# Side-chain swaps in a minibinder against a DUF1259 protein

The starting design is a 93-residue minibinder that rests its first two helices against a DUF1259 domain-containing protein from Bacilli.

Target sequence: MQDISALCQQFAHILGGEQKVEHGVCMVNRDRSHIKVSILGRPSHSGLALHSMWSFESMDSQGRTLNLGETALLQDEVYPFNWHLQKNGIILSALHNHWLMDNPHLIYAHYASVEEPLSFARKVAEAYRVLK

Starting design: GIDDVMFKLYKMLNKQHKKLGFDANQLFFNFLIVQFRPTKARRDAFRSSLKALDKMAKKVSDSILSKSEKKFVKKAIKAGDKFLDDLDDADDN

Predicted complex (target, then binder):
């Protein structure tokens, strides 16, 4: 059985984010802070606006985990990002807006898989390359 | 194939996304998820999205979508309907 702390470090490294392990869950957060965003006419630097979050948990005897992801996307990133995820077997769960009067317009994709967590991370990292 | 047609449709609609009054991202999301597991609910959702696309293309000004672009939209809708018909036939058999 792999140590979750060491595995979470590898997961975060592949995803390019900052890790936290709590209650048997590996969490990784990565912001897209290079994009200037306003919400309700006000500039935002909040991680709530332009973030990706990923997690893995519940490892089985074959090393597979429940992997969850959420990524904030620009309008022209939605189809190519989600297409790349699904091509590699990641399950698309939801697509929706969070904010009113956002500029640029922000759309949030949710996705999941049950597989080895580093495999999920590599597939997400590949899809992430289509983002600006 | 239908992926090529839908990707070309995506690029075309994305140029005008704010002017269309149409949720193109939901259309393409519905197309993606129906390919993974084509349940009746997902087939119905994609079918409804194609109908909404057709309705939008009939309403929108030629200055937003040209006549040739509207012709391509009709082609893409036909490809989507064919794709759905094939999925319906597989489910029946």
């Amino acid at each position: 059985m792999q140590d979750i702390s060491a595995l979470c470090q590898q997961f975060a490294h592949i995803l390019g984010g900052e890790q936290k392990v709590e209650h048997g869950v590996c969490m990784v957060n990565r912001d897209r802070s290079h994009i200037k965003v306003s919400i309700l006419g006000r500039p935002s630097h909040s991680g709530l606006a332009l973030h990706s979050m990923w997690s893995f948990e519940s490892m089985d005897s074959q090393g597979r985990t429940l992997n969850l992801g959420e990524t904030a996307l620009l309008q022209d990133e939605v189809y190519p990002f989600n297409w790349h995820l699904q091509k590699n077997g990641i399950i698309l769960s939801a697509l929706h807006n969070h904010w009113l009067m956002d500029n640029p317009h922000l759309i949030y994709a949710h996705y999941a898989s049950v597989e080895e967590p580093l495999s999920f991370a590599r597939k997400v990292a590949e899809a992430y390359r289509v983002l600006k | 194939g239908i992926d090529d047609v839908m990707f070309k449709l995506y690029k075309m609609l994305n140029k005008q996304h704010k002017k269309l009054g149409f949720d193109a991202n939901q259309l393409f999301f519905n197309f993606l998820i129906v390919q993974f597991r084509p349940t009746k609910a997902r087939r119905d959702a994609f079918r409804s999205s194609l109908k909404a696309l057709d309705k939008m293309a009939k309403k929108v000004s030629d200055s937003i979508l040209s006549k040739s672009e509207k012709k391509f939209v009709k082609k893409a809708i036909k490809a989507g309907d064919k794709f759905l018909d094939d999925l319906d036939d597989a489910d029946d058999n």

From binder helix 1, Phe7, Tyr10 and Asn14 meet a helical patch around target Asp76, Tyr79 and Pro80. From helix 2, Asn25, Phe28 and Leu32 also face the target's helical surface, while Phe29, Ile33 and Phe36 lie along its strand from Ile91 to Leu95. All structures and outcomes here are computed, reflecting a prediction model's judgment of the interface rather than any measurement.

1. What does L32A do in helix 2? The mutant ranks worse, and the model cannot place it confidently. Binder Leu32 nestles among target Tyr79, Asn82, Trp83 and Leu92, and alanine is probably too short to fill that space between helix and strand.

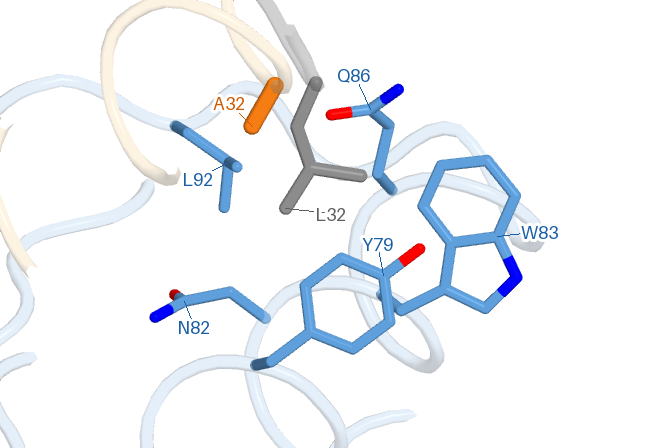
L32A, with the old side chain in gray, the new one in orange, and target Tyr79, Asn82, Trp83, Gln86 and Leu92 in blue. Throughout, dashed lines are the polar contacts of just the one model drawn; only those that persist from model to model count as bonds in the text.

2. How do Y10F and Q26M fare together? The ranking hardly moves, so the parent sequence stays. Without the hydroxyl, binder Phe10 loses a hydrogen bond to the backbone of target Asp76, but it lies against Asp76, Tyr79 and Pro80, suggesting that the bond is dispensable here. Binder residue 26 only grazes target Leu95 either way.

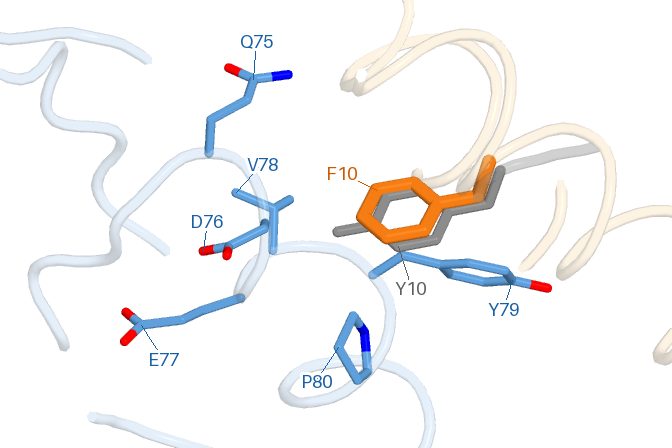
Y10F beside target Asp76, Tyr79 and Pro80.

3. Does I33Y, in helix 2, make a difference? It is predicted to be harmless, with no gain, and is not kept. The larger side chain rests on target Leu92 just as isoleucine does. Elsewhere, binder Asn14 gains a hydrogen bond to target Gln75, while the backbone of binder Leu32 loses its bond to target Gln86.

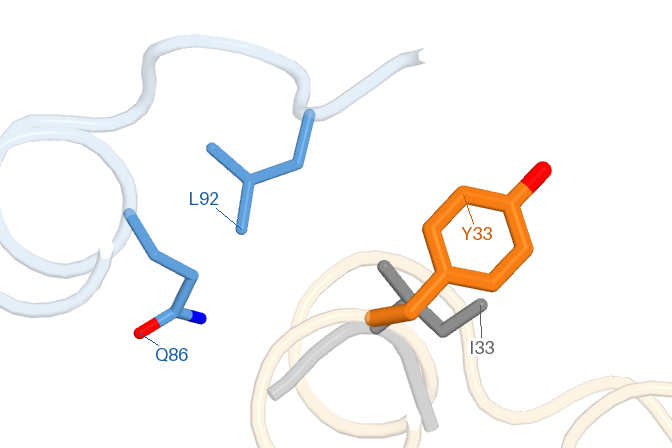
I33Y with target Gln86 and Leu92.

4. What about Y10K in helix 1? By the model, this mutant is less likely to bind, and no reliable pose emerges. A flexible, charged lysine may be a poor substitute for the ring against target Tyr79 and Pro80, even with acidic Asp76 nearby.

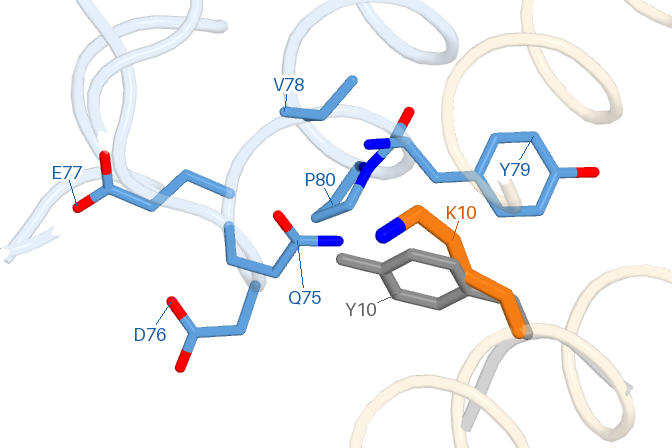
Y10K laid onto the parent's pose, near target Asp76, Tyr79 and Pro80.

5. How does helix 2 respond to F31P? The modelled interface deteriorates, leaving the binder's position uncertain. Binder Phe31 only brushes target Tyr79, so the likelier cause lies in the backbone: proline lacks the amide hydrogen that a helix needs and tends to kink it.

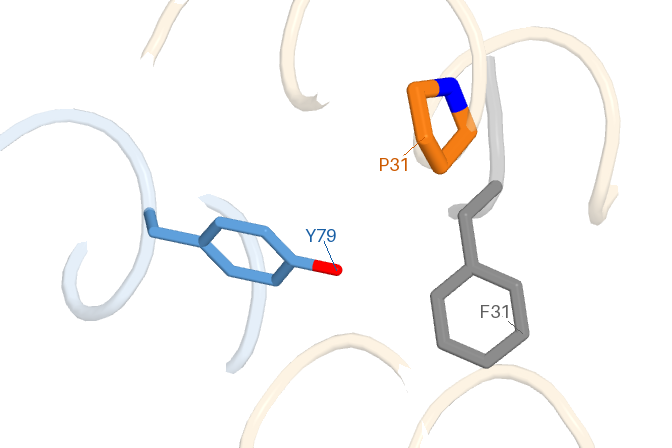
F31P next to target Tyr79.

6. What follows from N25Y, earlier in that helix? The swap is predicted to be harmful, and the complex has no dependable arrangement. Binder Asn25 hydrogen-bonds to target Gln75 and sits against Val78, a fit that a bulky ring probably cannot reproduce.

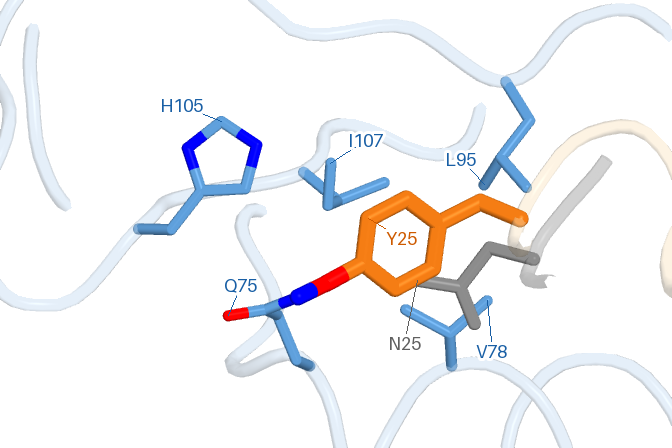
N25Y among target Gln75, Val78, Leu95, His105 and Ile107.

7. Where does F28K rank? It ranks worse than the parent sequence, without a convincing docking. In helix 2, binder Phe28 leans on target Tyr79, and lysine presumably sacrifices that aromatic contact while bringing charge into a largely nonpolar spot.

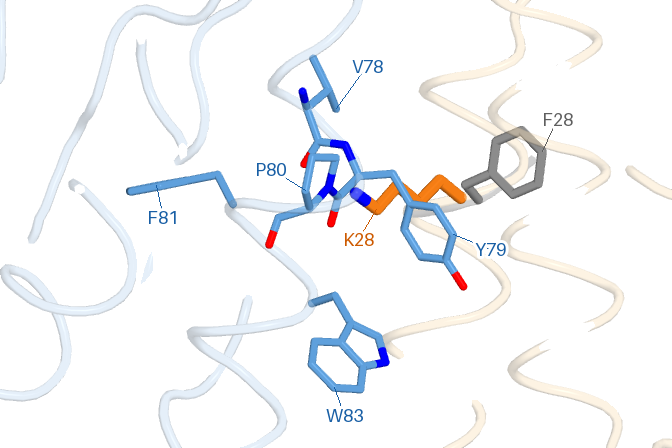
F28K laid onto the parent's pose, near target Tyr79, Pro80 and Trp83.

8. What happens with a swap in each helix, Y10Q and F29V? The mutant ranks worse and cannot be positioned with confidence. Binder Tyr10 covers target Tyr79 and Pro80, while binder Phe29 spans target Leu92, Ala94 and Leu95. Losing either ring could be responsible, and the pair cannot tell us which.

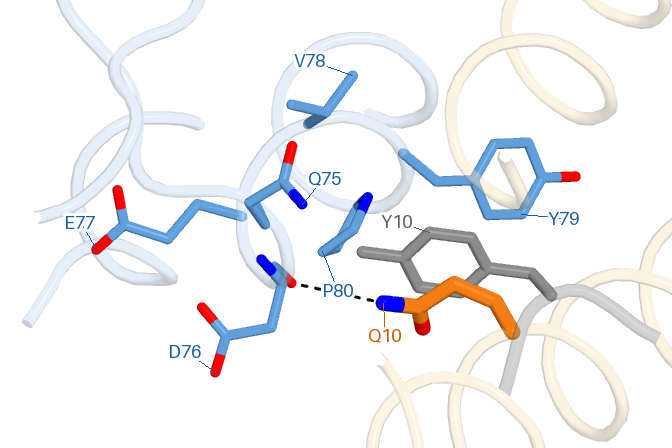
Y10Q alongside target residues Gln75 to Pro80.

9. And M6F with N14R, both in helix 1? The modelled interface is about as good as before, and neither swap is retained. Binder residue 6 still just skims target Tyr79. Binder Arg14 touches target Asp76 as asparagine does, with no salt bridge despite the opposite charges.

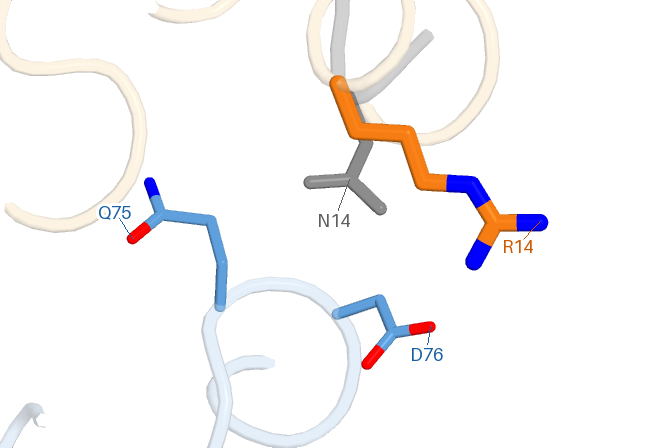
N14R with target Gln75 and Asp76.

10. What does H17W do in the loop between the helices? This mutant ranks far better and becomes the parent sequence. Binder His17 scarcely reaches target Gln75, whereas tryptophan lies against both Gln75 and His105, so its broad ring probably covers surface that was going unused. Binder Phe7 also gains target Pro80 and Trp83. Binder Asn14 trades its contact with target Asp76 for a hydrogen bond to Gln75, and binder Asn25 lets go of target Val78.

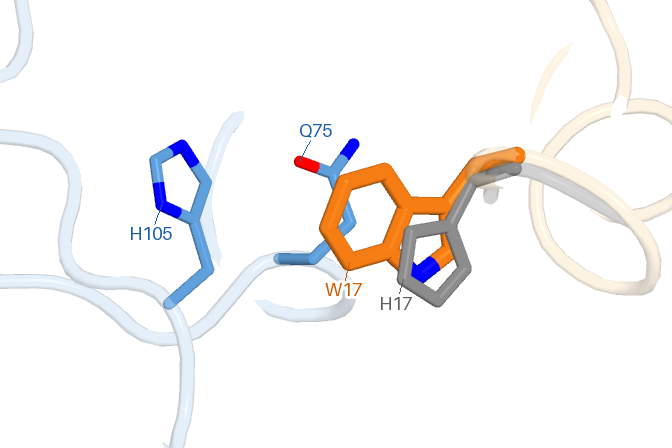
H17W with target Gln75 and His105.

11. With Trp17 in place, how do F7G and F36V fare? Together they are predicted to be harmful. Binder Phe7 contacts target Tyr79, Pro80 and Trp83, but glycine, which also favors helices poorly, hardly meets even Tyr79. Binder residue 36 shifts from target Ile91 to Gln86. The missing ring at position 7 is a plausible cause, though either swap may contribute.

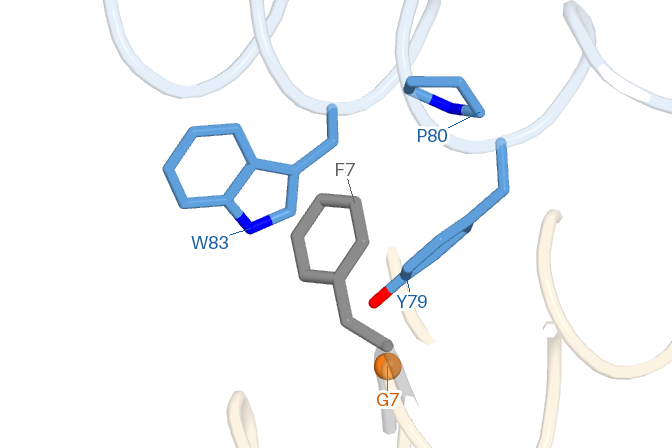
F7G facing target Tyr79, Pro80 and Trp83.

12. What comes of adding just a hydroxyl, with F7Y? The modelled interface deteriorates. Binder Tyr7 keeps target Tyr79 but loses Pro80 and Trp83, perhaps because its polar tip stops the ring from settling into that hydrophobic patch.

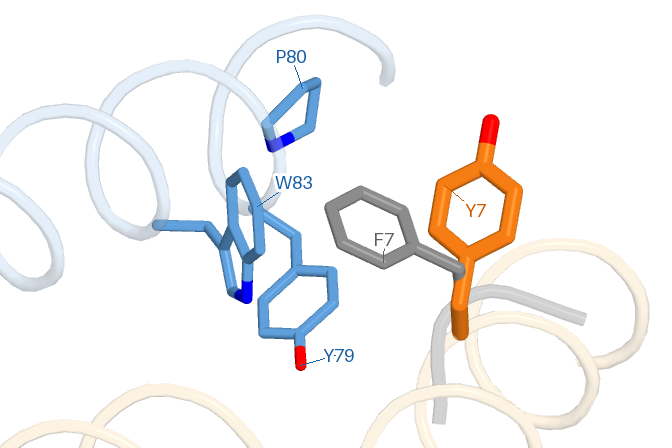
F7Y beside target Tyr79, Pro80 and Trp83.

13. How does Y10L compare with the parent sequence? It ranks far worse, with no trustworthy pose. In this parent, binder Tyr10 lies against target Asp76, Tyr79 and Pro80 and hydrogen-bonds to the nearby target backbone. Leucine offers neither a flat ring nor a polar group, and lacking both may be the trouble.

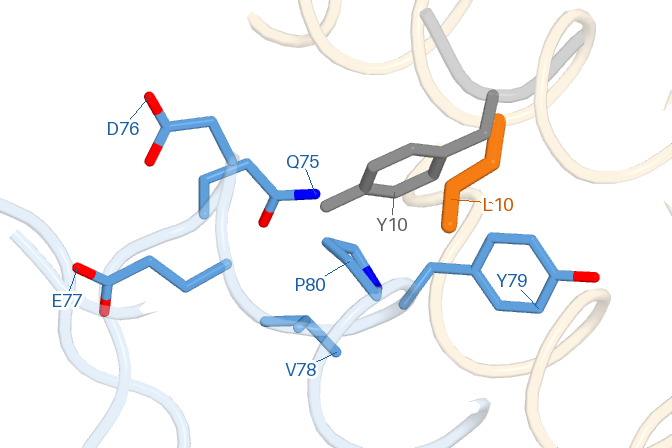
Y10L laid onto the parent's pose, along target residues Gln75 to Pro80.

14. What is the effect of F7V? The model makes this mutant less likely to bind. Valine is hydrophobic but seems too short, barely reaching target Tyr79 and missing Pro80 and Trp83. Binder Tyr10 also loses its hydrogen bond to the backbone of target Asp76.

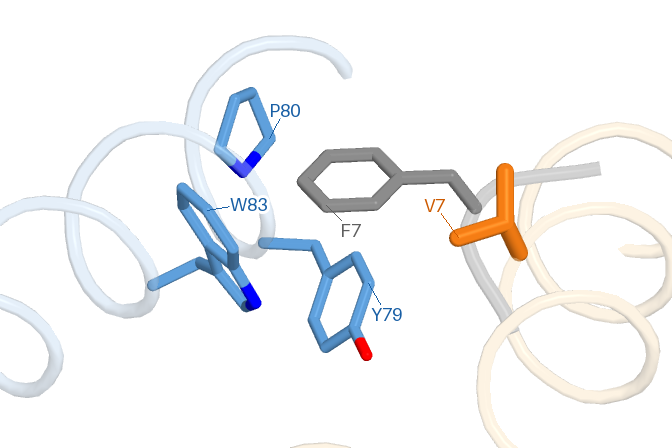
F7V near target Tyr79, Pro80 and Trp83.

15. What about M12I in helix 1 with F36Q in helix 2? The modelled interface improves, and both swaps join the parent sequence. Where binder Phe36 rests on target Ile91, glutamine contacts Gln86 and hydrogen-bonds to the backbone of Ile90 and Leu92. An amide suits exposed backbone, and binder residue 12 has no lasting target contact in either form, so F36Q is the likelier contributor, although it is not tested alone.

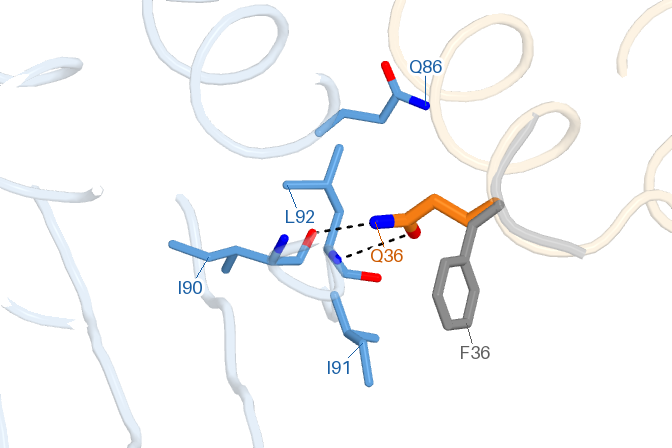
F36Q among target Gln86, Ile90, Ile91 and Leu92.

16. What does Y10N do in this background? It ranks better and is carried forward. Binder Asn10 touches only target Tyr79, giving up tyrosine's contacts with Asp76 and Pro80 and its hydrogen bonds to the backbone of Gln75 and Asp76. The contacts do not explain the gain.

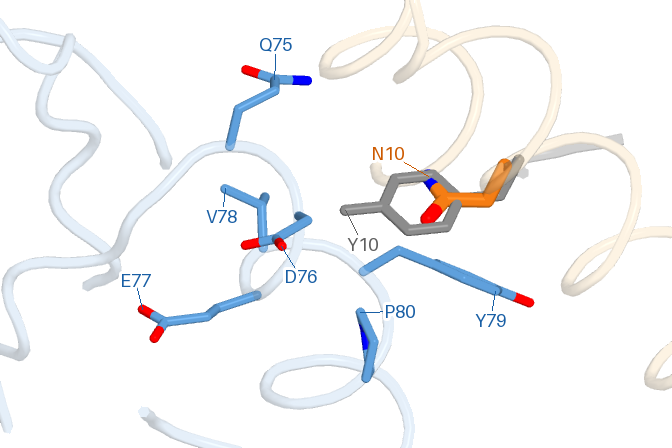
Y10N beside target residues Gln75 to Pro80.

17. And if that position changes again, through N10R? The swap is predicted to be harmful, so asparagine stays. Yet binder Arg10 forms a salt bridge with target Asp76, hydrogen-bonds to its backbone and touches Tyr79 and Pro80, while binder Asn25 regains target Val78. These contacts leave the result unexplained, a reminder that added interactions need not improve a design.

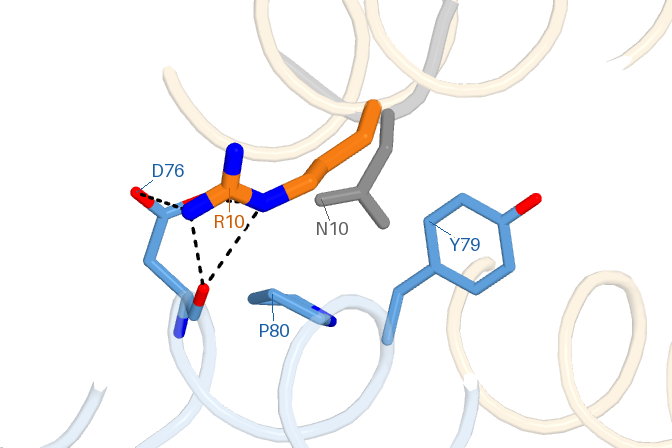
N10R with target Asp76, Tyr79 and Pro80.

18. How do the charged swaps F7E and I33K fare together? The mutant ranks worse. Binder Glu7 keeps only a faint contact with target Tyr79, binder Lys33 merely skims target Leu92 and Ser93, and binder Met6 loses its hold on Tyr79. Both swaps put charge where nonpolar side chains sat against the target, and either could account for the decline.

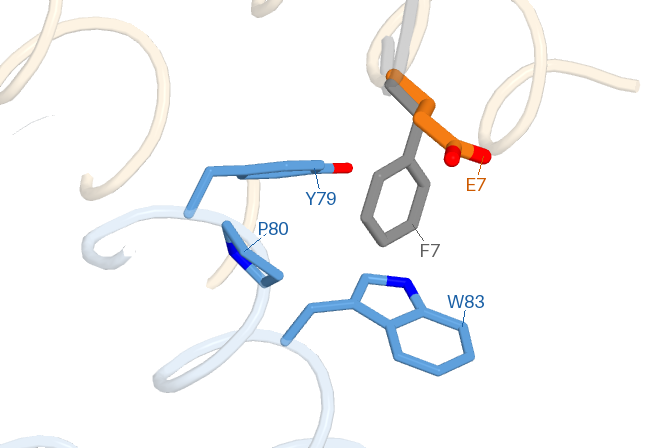
F7E facing target Tyr79, Pro80 and Trp83.

The best design overall is mutant 16, carrying Y10N, M12I, H17W and F36Q. It ranks far better than the start, and its interface is predicted with confidence.

Final design: GIDDVMFKLNKILNKQWKKLGFDANQLFFNFLIVQQRPTKARRDAFRSSLKALDKMAKKVSDSILSKSEKKFVKKAIKAGDKFLDDLDDADDN

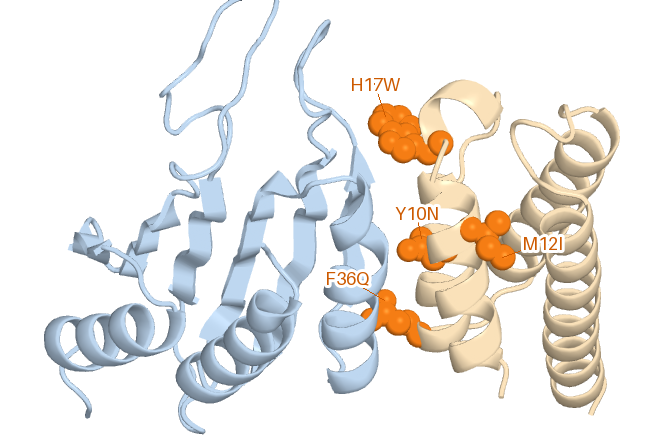
The whole final complex, with the target in pale blue, the binder in pale orange and the side chains that differ from the start as orange spheres.

What, then, does this target want from a binder? The predictions favor a largely hydrophobic face around target Tyr79, Trp83 and Leu92. On the binder, that means phenylalanine at 7, an aromatic ring at 28 and leucine's bulk at 32, with Phe29 and Ile33 along the target strand, where tyrosine is also tolerated at 33. The clearest gain comes from tryptophan at 17, against target Gln75 and His105.

Around that face, the predictions favor neutral amides: binder Asn14 and Asn25 bonding to target Gln75, and probably Gln36 bonding to the target backbone. Asparagine is also preferred at binder position 10, though the alternatives were compared in different parents and follow no simple rule. In the final model, binder Asp3 adds a salt bridge to target Lys87, which no mutant tests.

On the binder, the predictions argue against shrinking residue 7 or 32, adding a hydroxyl at 7, placing positive charge at 10 or 28, and introducing leucine at 10, a bulky ring at 25 or proline within helix 2.